Designing a minibinder against tea plant proteasome subunit 4

The binder covers a mostly helical surface where leucines and loop methionines lie among arginines and lysines. This surface belongs to the 26S proteasome regulatory subunit 4 homolog of Camellia sinensis.

Target sequence: MGLNRIIEGKLRFPLPDIKTRRRIFQIHKSRMMLADDVNLEEFVMTKDEFSGADIKAICTEAGLLALRERRMKVTHSDFKKAKDKVMFKKKEGVPEGLYM

Starting minibinder, 93 residues: SLSPAARSFRRRGLLMMVNNAGARAEDEATRERAERLRRRIEERLAELGDGDYDDLPPEDREAAVREFQAMMDAAGERSPAELIALYERFLDQ

All structures and binding outcomes here are computed predictions, not laboratory measurements. Each variant is made from the template, meaning the best design so far. Target residues are labelled as such, and all others belong to the binder. Both chains have a Met72.

1. Q: Asp52 to Asn and Tyr53 to Trp: keep or toss, binding-wise?
A: Either. Predicted binding is about the same, and the template stays. Both aromatic rings at loop position 53 lie against target Arg68, which may explain the tolerance. Asp52 has only a glancing contact with target Arg70 to lose, though Asp54 also drops its salt bridge to target Arg68.

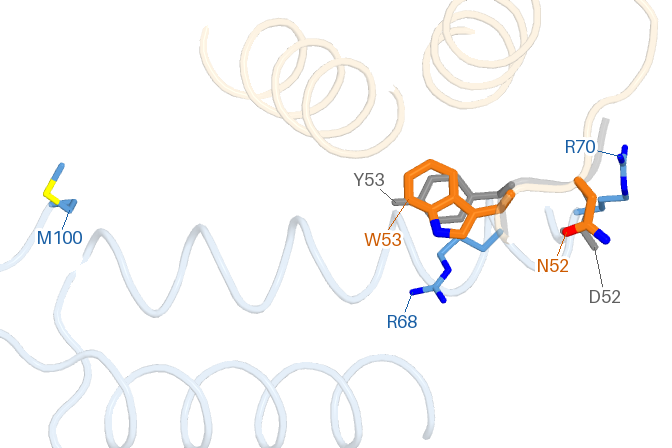
Tyr53 to Trp and Asp52 to Asn, with old side chains gray, new ones orange, and target Arg68, Arg70 and Met100 blue. Here and below, any dashes link polar atoms that lie close in one sampled model; a bond that most other predictions lack is treated as absent in the text.

2. Q: If we mutate Leu15 to Thr, Gln69 to Asn and Arg78 to Glu, do we lose affinity?
A: Yes, predicted affinity falls sharply, and the binder cannot be placed reliably. In the template, Leu15 meets target Met72 and Gln69 meets target Thr60, while Arg78 has no lasting partner. Shorter side chains may miss those contacts, but no single mutation can be blamed.

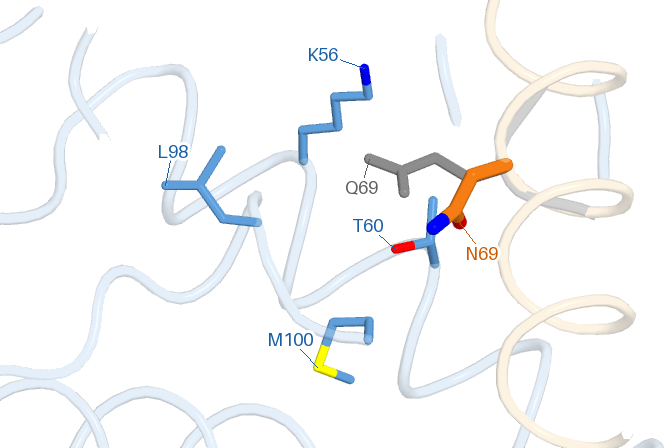
Gln69 to Asn, near target Lys56 and Thr60.

3. Q: Where does the variant with Leu15 to Ile, Met16 to Gly and Phe68 to Met land relative to the template?
A: Far below it in predicted binding, with no dependable docking arrangement. Met16 normally reaches target Met32, Leu67, Met72 and Val74, and Phe68 covers target Thr60, Gly63, Leu64 and Leu67. Altering both probably strips away much hydrophobic packing, and glycine may also loosen the first helix.

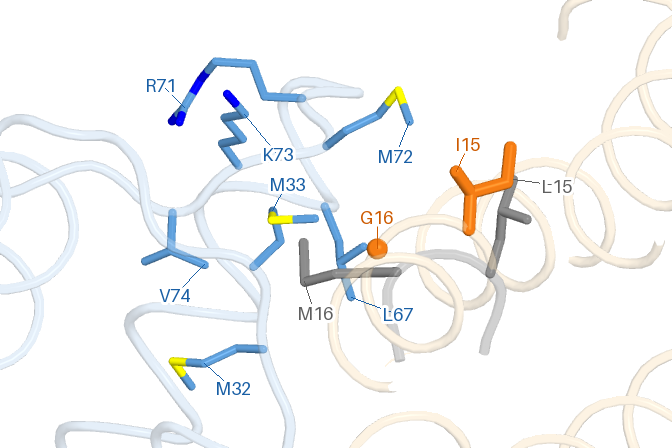
Met16 to Gly and Leu15 to Ile, with target Met32, Leu67, Met72 and Val74.

4. Q: Gly51 to Tyr and Tyr53 to Trp: keep or toss?
A: Keep; predicted binding improves, and this becomes the template. Position 51 retains its backbone hydrogen bond to target Arg70, and position 53 still rests on target Arg68. Asp52 gains a salt bridge to target Arg70 and binder Met72 a backbone hydrogen bond to target Arg31, while Phe9 and Asp54 lose contacts. Trp53 also appears in the neutral first variant, which hints at a role for Tyr51 without isolating it.

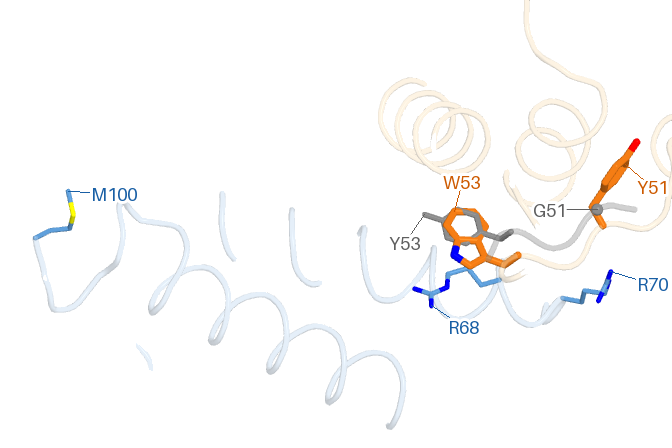
Gly51 to Tyr and Tyr53 to Trp, beside target Arg68 and Arg70.

5. Q: Do Arg24 to Gln and binder Met72 to Glu cost affinity?
A: Yes, modelled affinity drops steeply. Gln24 loses arginine's hydrogen bond to the backbone of target Ser30. Glu72 bonds to target Thr60 but abandons target Arg31 and Met32. A carboxylate is probably a poor substitute for methionine against this partly greasy patch.

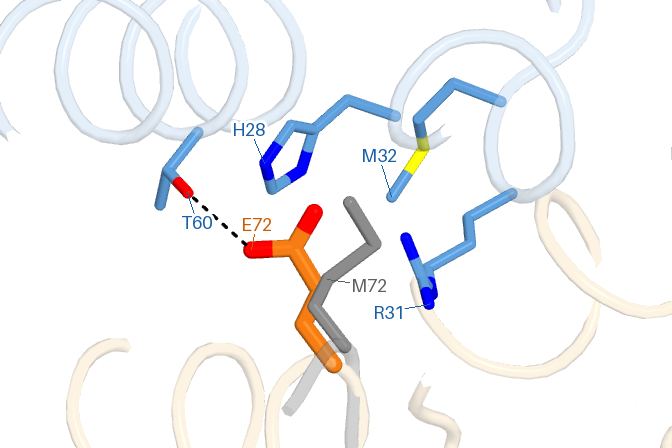
Binder Met72 to Glu, with target Arg31, Met32 and Thr60.

6. Q: Where do Arg12 to Gln, Asn20 to Phe and Trp53 to Tyr leave the design?
A: Far below the template in predicted binding. Gln12 loses the hydrogen bond to the backbone of target Leu67. Phe20 lies along target residues 30 to 33 but cannot reproduce asparagine's bonds to the backbone of target Lys29 and Met32. Tyr53 still meets target Arg68, so the lost polar links seem the likelier cause.

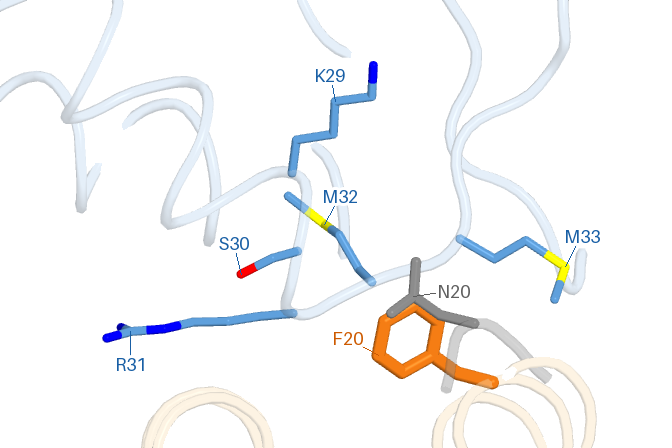
Asn20 to Phe, alongside target Lys29 through Met33.

7. Q: Arg24 to His, Tyr51 to His and binder Met72 to Ala: keep or toss?
A: Toss; computed binding worsens, and the binder sits differently. His24 merely grazes target Leu64, and neither His51 nor Ala72 holds a steady contact. Losing these positions' grips on target Ser30, Arg70, Arg31 and Met32 plausibly lets the binder shift.

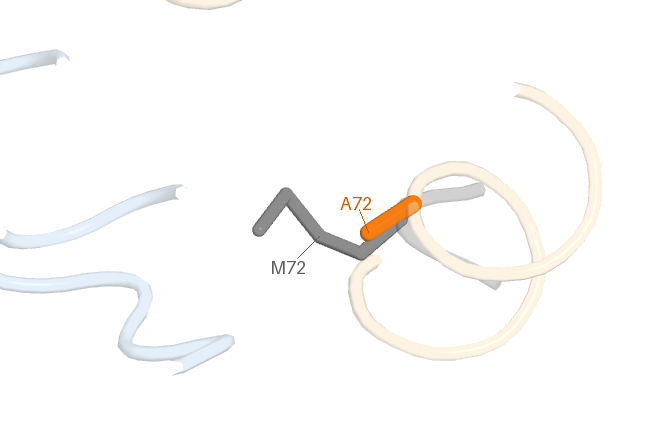
Binder Met72 to Ala, with the old binder overlaid on the new pose.

8. Q: If we mutate Ala23 to Asp, Asp52 to Met and Phe68 to His, do we lose affinity?
A: Yes, predicted affinity falls. His68 keeps target Leu64 and Leu67 but loses target Thr60 and Gly63. Met52 replaces the salt bridge to target Arg70 with packing, and Asp23 brings a charge against target Met33. Added polarity beside hydrophobic residues may be the cost.

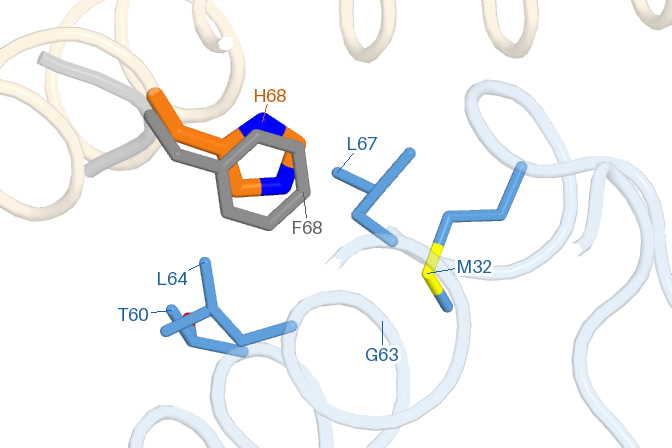
Phe68 to His, with target Thr60, Gly63, Leu64 and Leu67.

9. Q: Where does the variant with Leu15 to Phe and Phe68 to Leu land?
A: Below the template in modelled binding. Phe15 still touches target Met72, while Leu68 exchanges target Gly63 for target Met32. Val65 and binder Met72 each lose some packing. A flat ring may cover the glycine's shallow surface better than branched leucine, though Phe15 could share the blame.

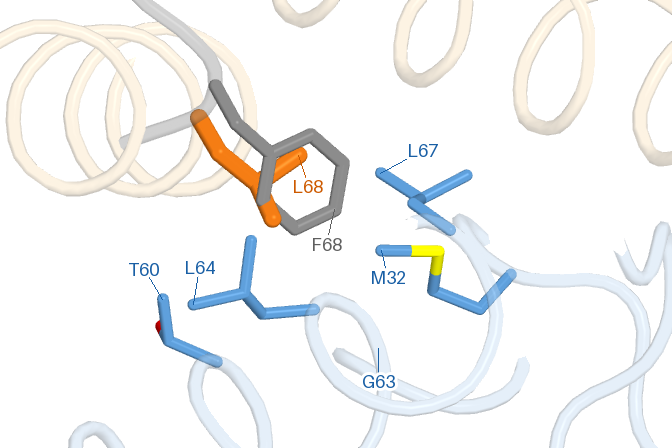
Phe68 to Leu, with target Met32, Gly63, Leu64 and Leu67.

10. Q: Gly13 to Ala, Gly49 to Pro and Leu83 to Met: keep or toss?
A: Keep; predicted binding improves, and all three enter the template. Ala13 settles on target Leu67, which glycine hardly reaches, and Phe9 regains target Leu64, Leu67 and Arg68, although Asn20 and Asp52 lose contacts. Pro49 has no stable partner, and Met83 only brushes target Ser30 and Arg31. Replacing two glycines may also stiffen the binder, but the contributions cannot be separated.

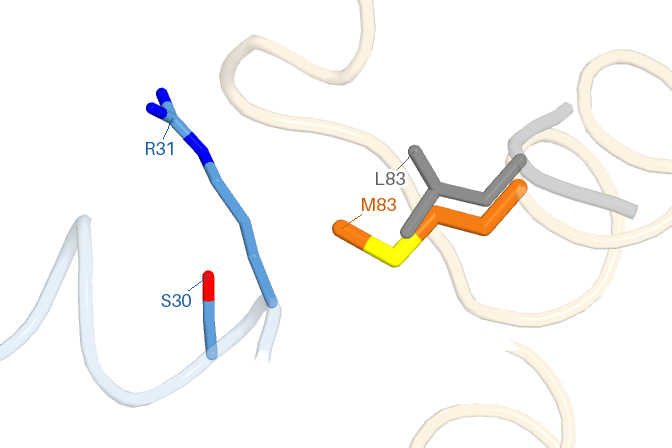
Leu83 to Met, near target Ser30 and Arg31.

11. Q: Do we lose affinity with Val18 to Ala and Leu56 to Trp?
A: No, predicted affinity is about the same, so the template stays. Neither position engages the target steadily before or after, which likely explains why such changes in size are tolerated.

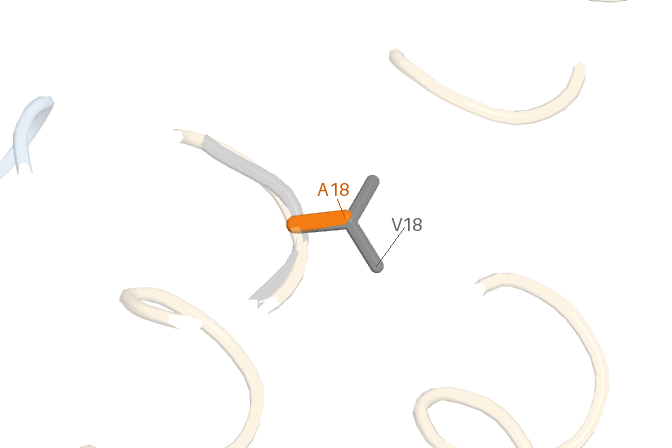
Val18 to Ala, with no target residue close enough to draw.

12. Q: Where do Met17 to Tyr and Asp73 to Asn place the variant?
A: Far below the template in computed binding. Tyr17 makes fuller contact with target Arg31, but position 73's salt bridge to target Lys56 becomes a hydrogen bond. Phe9 loses packing, and Arg12 loses its bond to target Leu67. The missing charge, a disturbed first helix or both could be responsible.

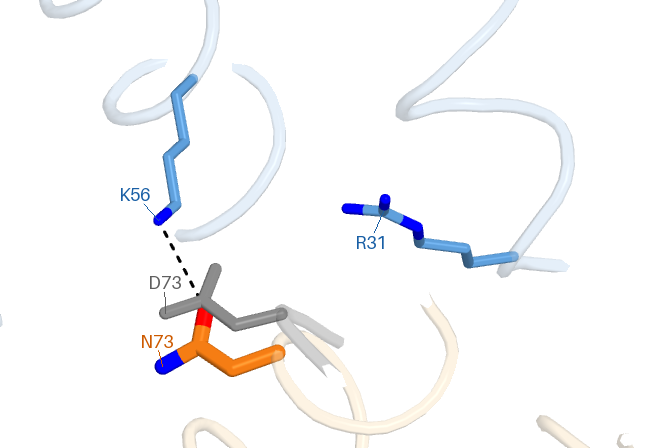
Asp73 to Asn, with target Arg31 and Lys56.

13. Q: Arg12 to Trp, Ala13 to Gln and Asn20 to Asp: keep or toss?
A: Toss; predicted binding worsens greatly. Trp12 spreads over target Leu67, Arg70 and Met72, yet positions 12 and 20 lose their hydrogen bonds to the backbone of target Leu67 and Ser30, respectively. Gln13 only skims target Leu67. Charged aspartate lacks asparagine's side-chain donor, so the added packing may fail to repay the lost bonds.

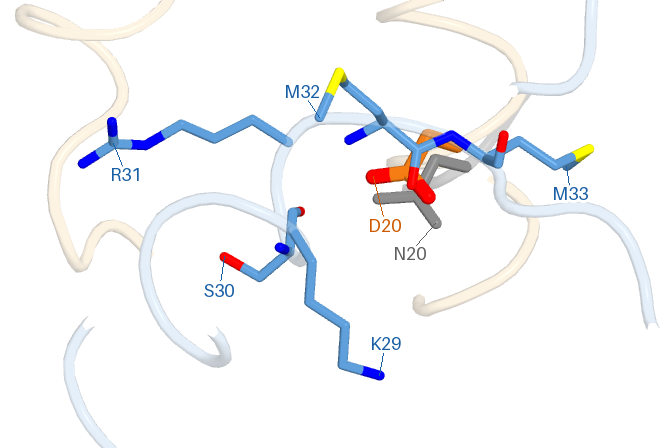
Asn20 to Asp, alongside target Lys29 through Met33.

14. Q: If we mutate Ala13 to Leu and binder Met72 to Gln, do we lose affinity?
A: Yes, expected affinity falls a long way. Leu13 still contacts target Leu67, but Phe9 loses target Leu64 and Arg68, perhaps through crowding. The more polar Gln72 holds target Arg31 but releases target Met32. New salt bridges from Asp52 and Asp54 do not rescue the variant.

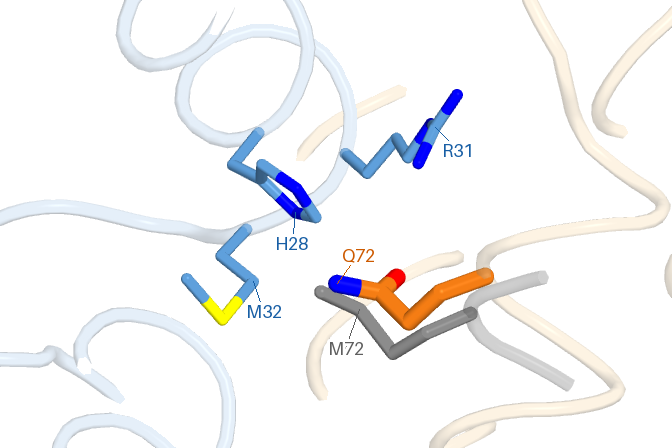
Binder Met72 to Gln, with target His28, Arg31 and Met32.

15. Q: Where does the variant with Met16 to Lys and binder Met72 to Phe land?
A: Far below the template in predicted binding. Lys16 keeps target Leu67 and Met72 but loses target Met32, Met33 and Val74, probably because its charge suits that hydrophobic cluster poorly. Phe72 adds contact with target His28 but gives up the backbone hydrogen bond to target Arg31, so either mutation may contribute.

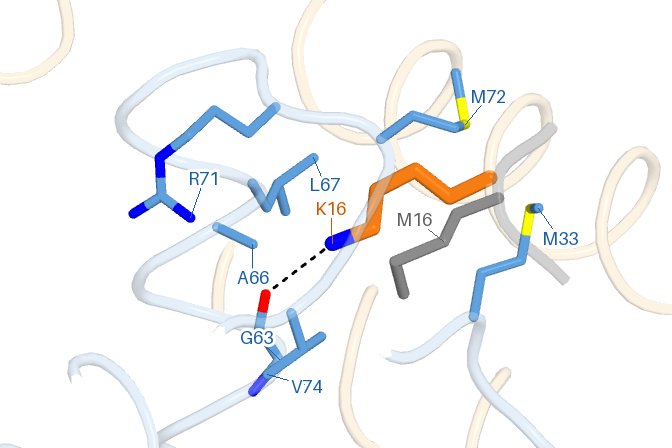
Met16 to Lys, with target Met33, Leu67, Met72 and Val74.

16. Q: Ser8 to Gln, Arg61 to Lys and Ile84 to Val: keep or toss?
A: Either. Modelled binding is essentially unaffected, and the template stays. None of these positions holds a lasting target contact in either form, and each keeps its general chemical character.

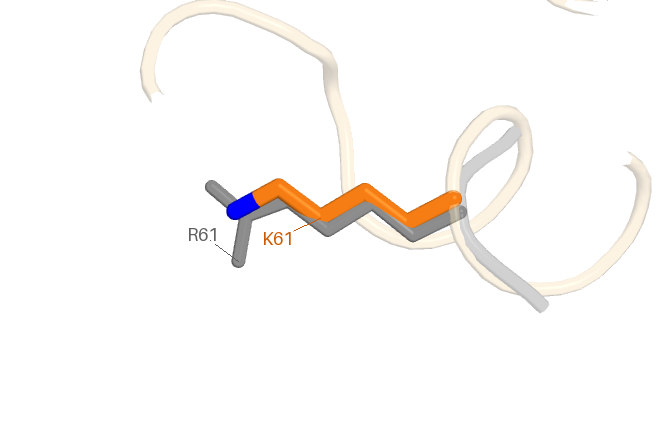
Arg61 to Lys, with no target residue within drawing range.

The best design overall is variant 10, which carries Gly13 to Ala, Gly49 to Pro, Gly51 to Tyr, Tyr53 to Trp and Leu83 to Met. It is predicted to bind far better than the start, with a confidently modelled interface.

Final sequence: SLSPAARSFRRRALLMMVNNAGARAEDEATRERAERLRRRIEERLAELPDYDWDDLPPEDREAAVREFQAMMDAAGERSPAEMIALYERFLDQ

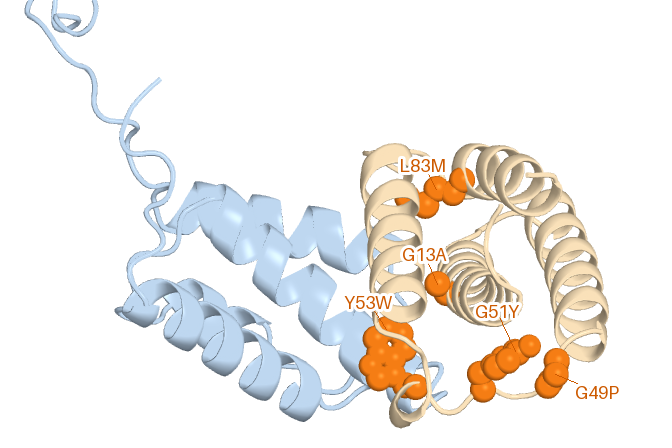
The final complex, with the target pale blue, the binder pale orange and side chains that differ from the start as orange spheres.

What does this target want from a binder? Because the mutations come in groups, preferences at single positions are inferences. The predictions favor a hydrophobic center: Met16 among target Met32, Leu67 and Val74, Phe68 over target Gly63 and Leu64, and binder Met72 against target Arg31 and Met32. Beside them, small Ala13 and aromatic Phe9 cover target Leu67, and Leu15 meets target Met72.

Around that center, they favor hydrogen bond donors to the target backbone (Arg12, Asn20 and Arg24), an acidic Asp73 facing target Lys56, and an aromatic ring at 53 against target Arg68. They disfavor charge, polarity or smaller side chains at binder positions 16, 68 and 72, and trading the hydrogen bond donors for extra bulk.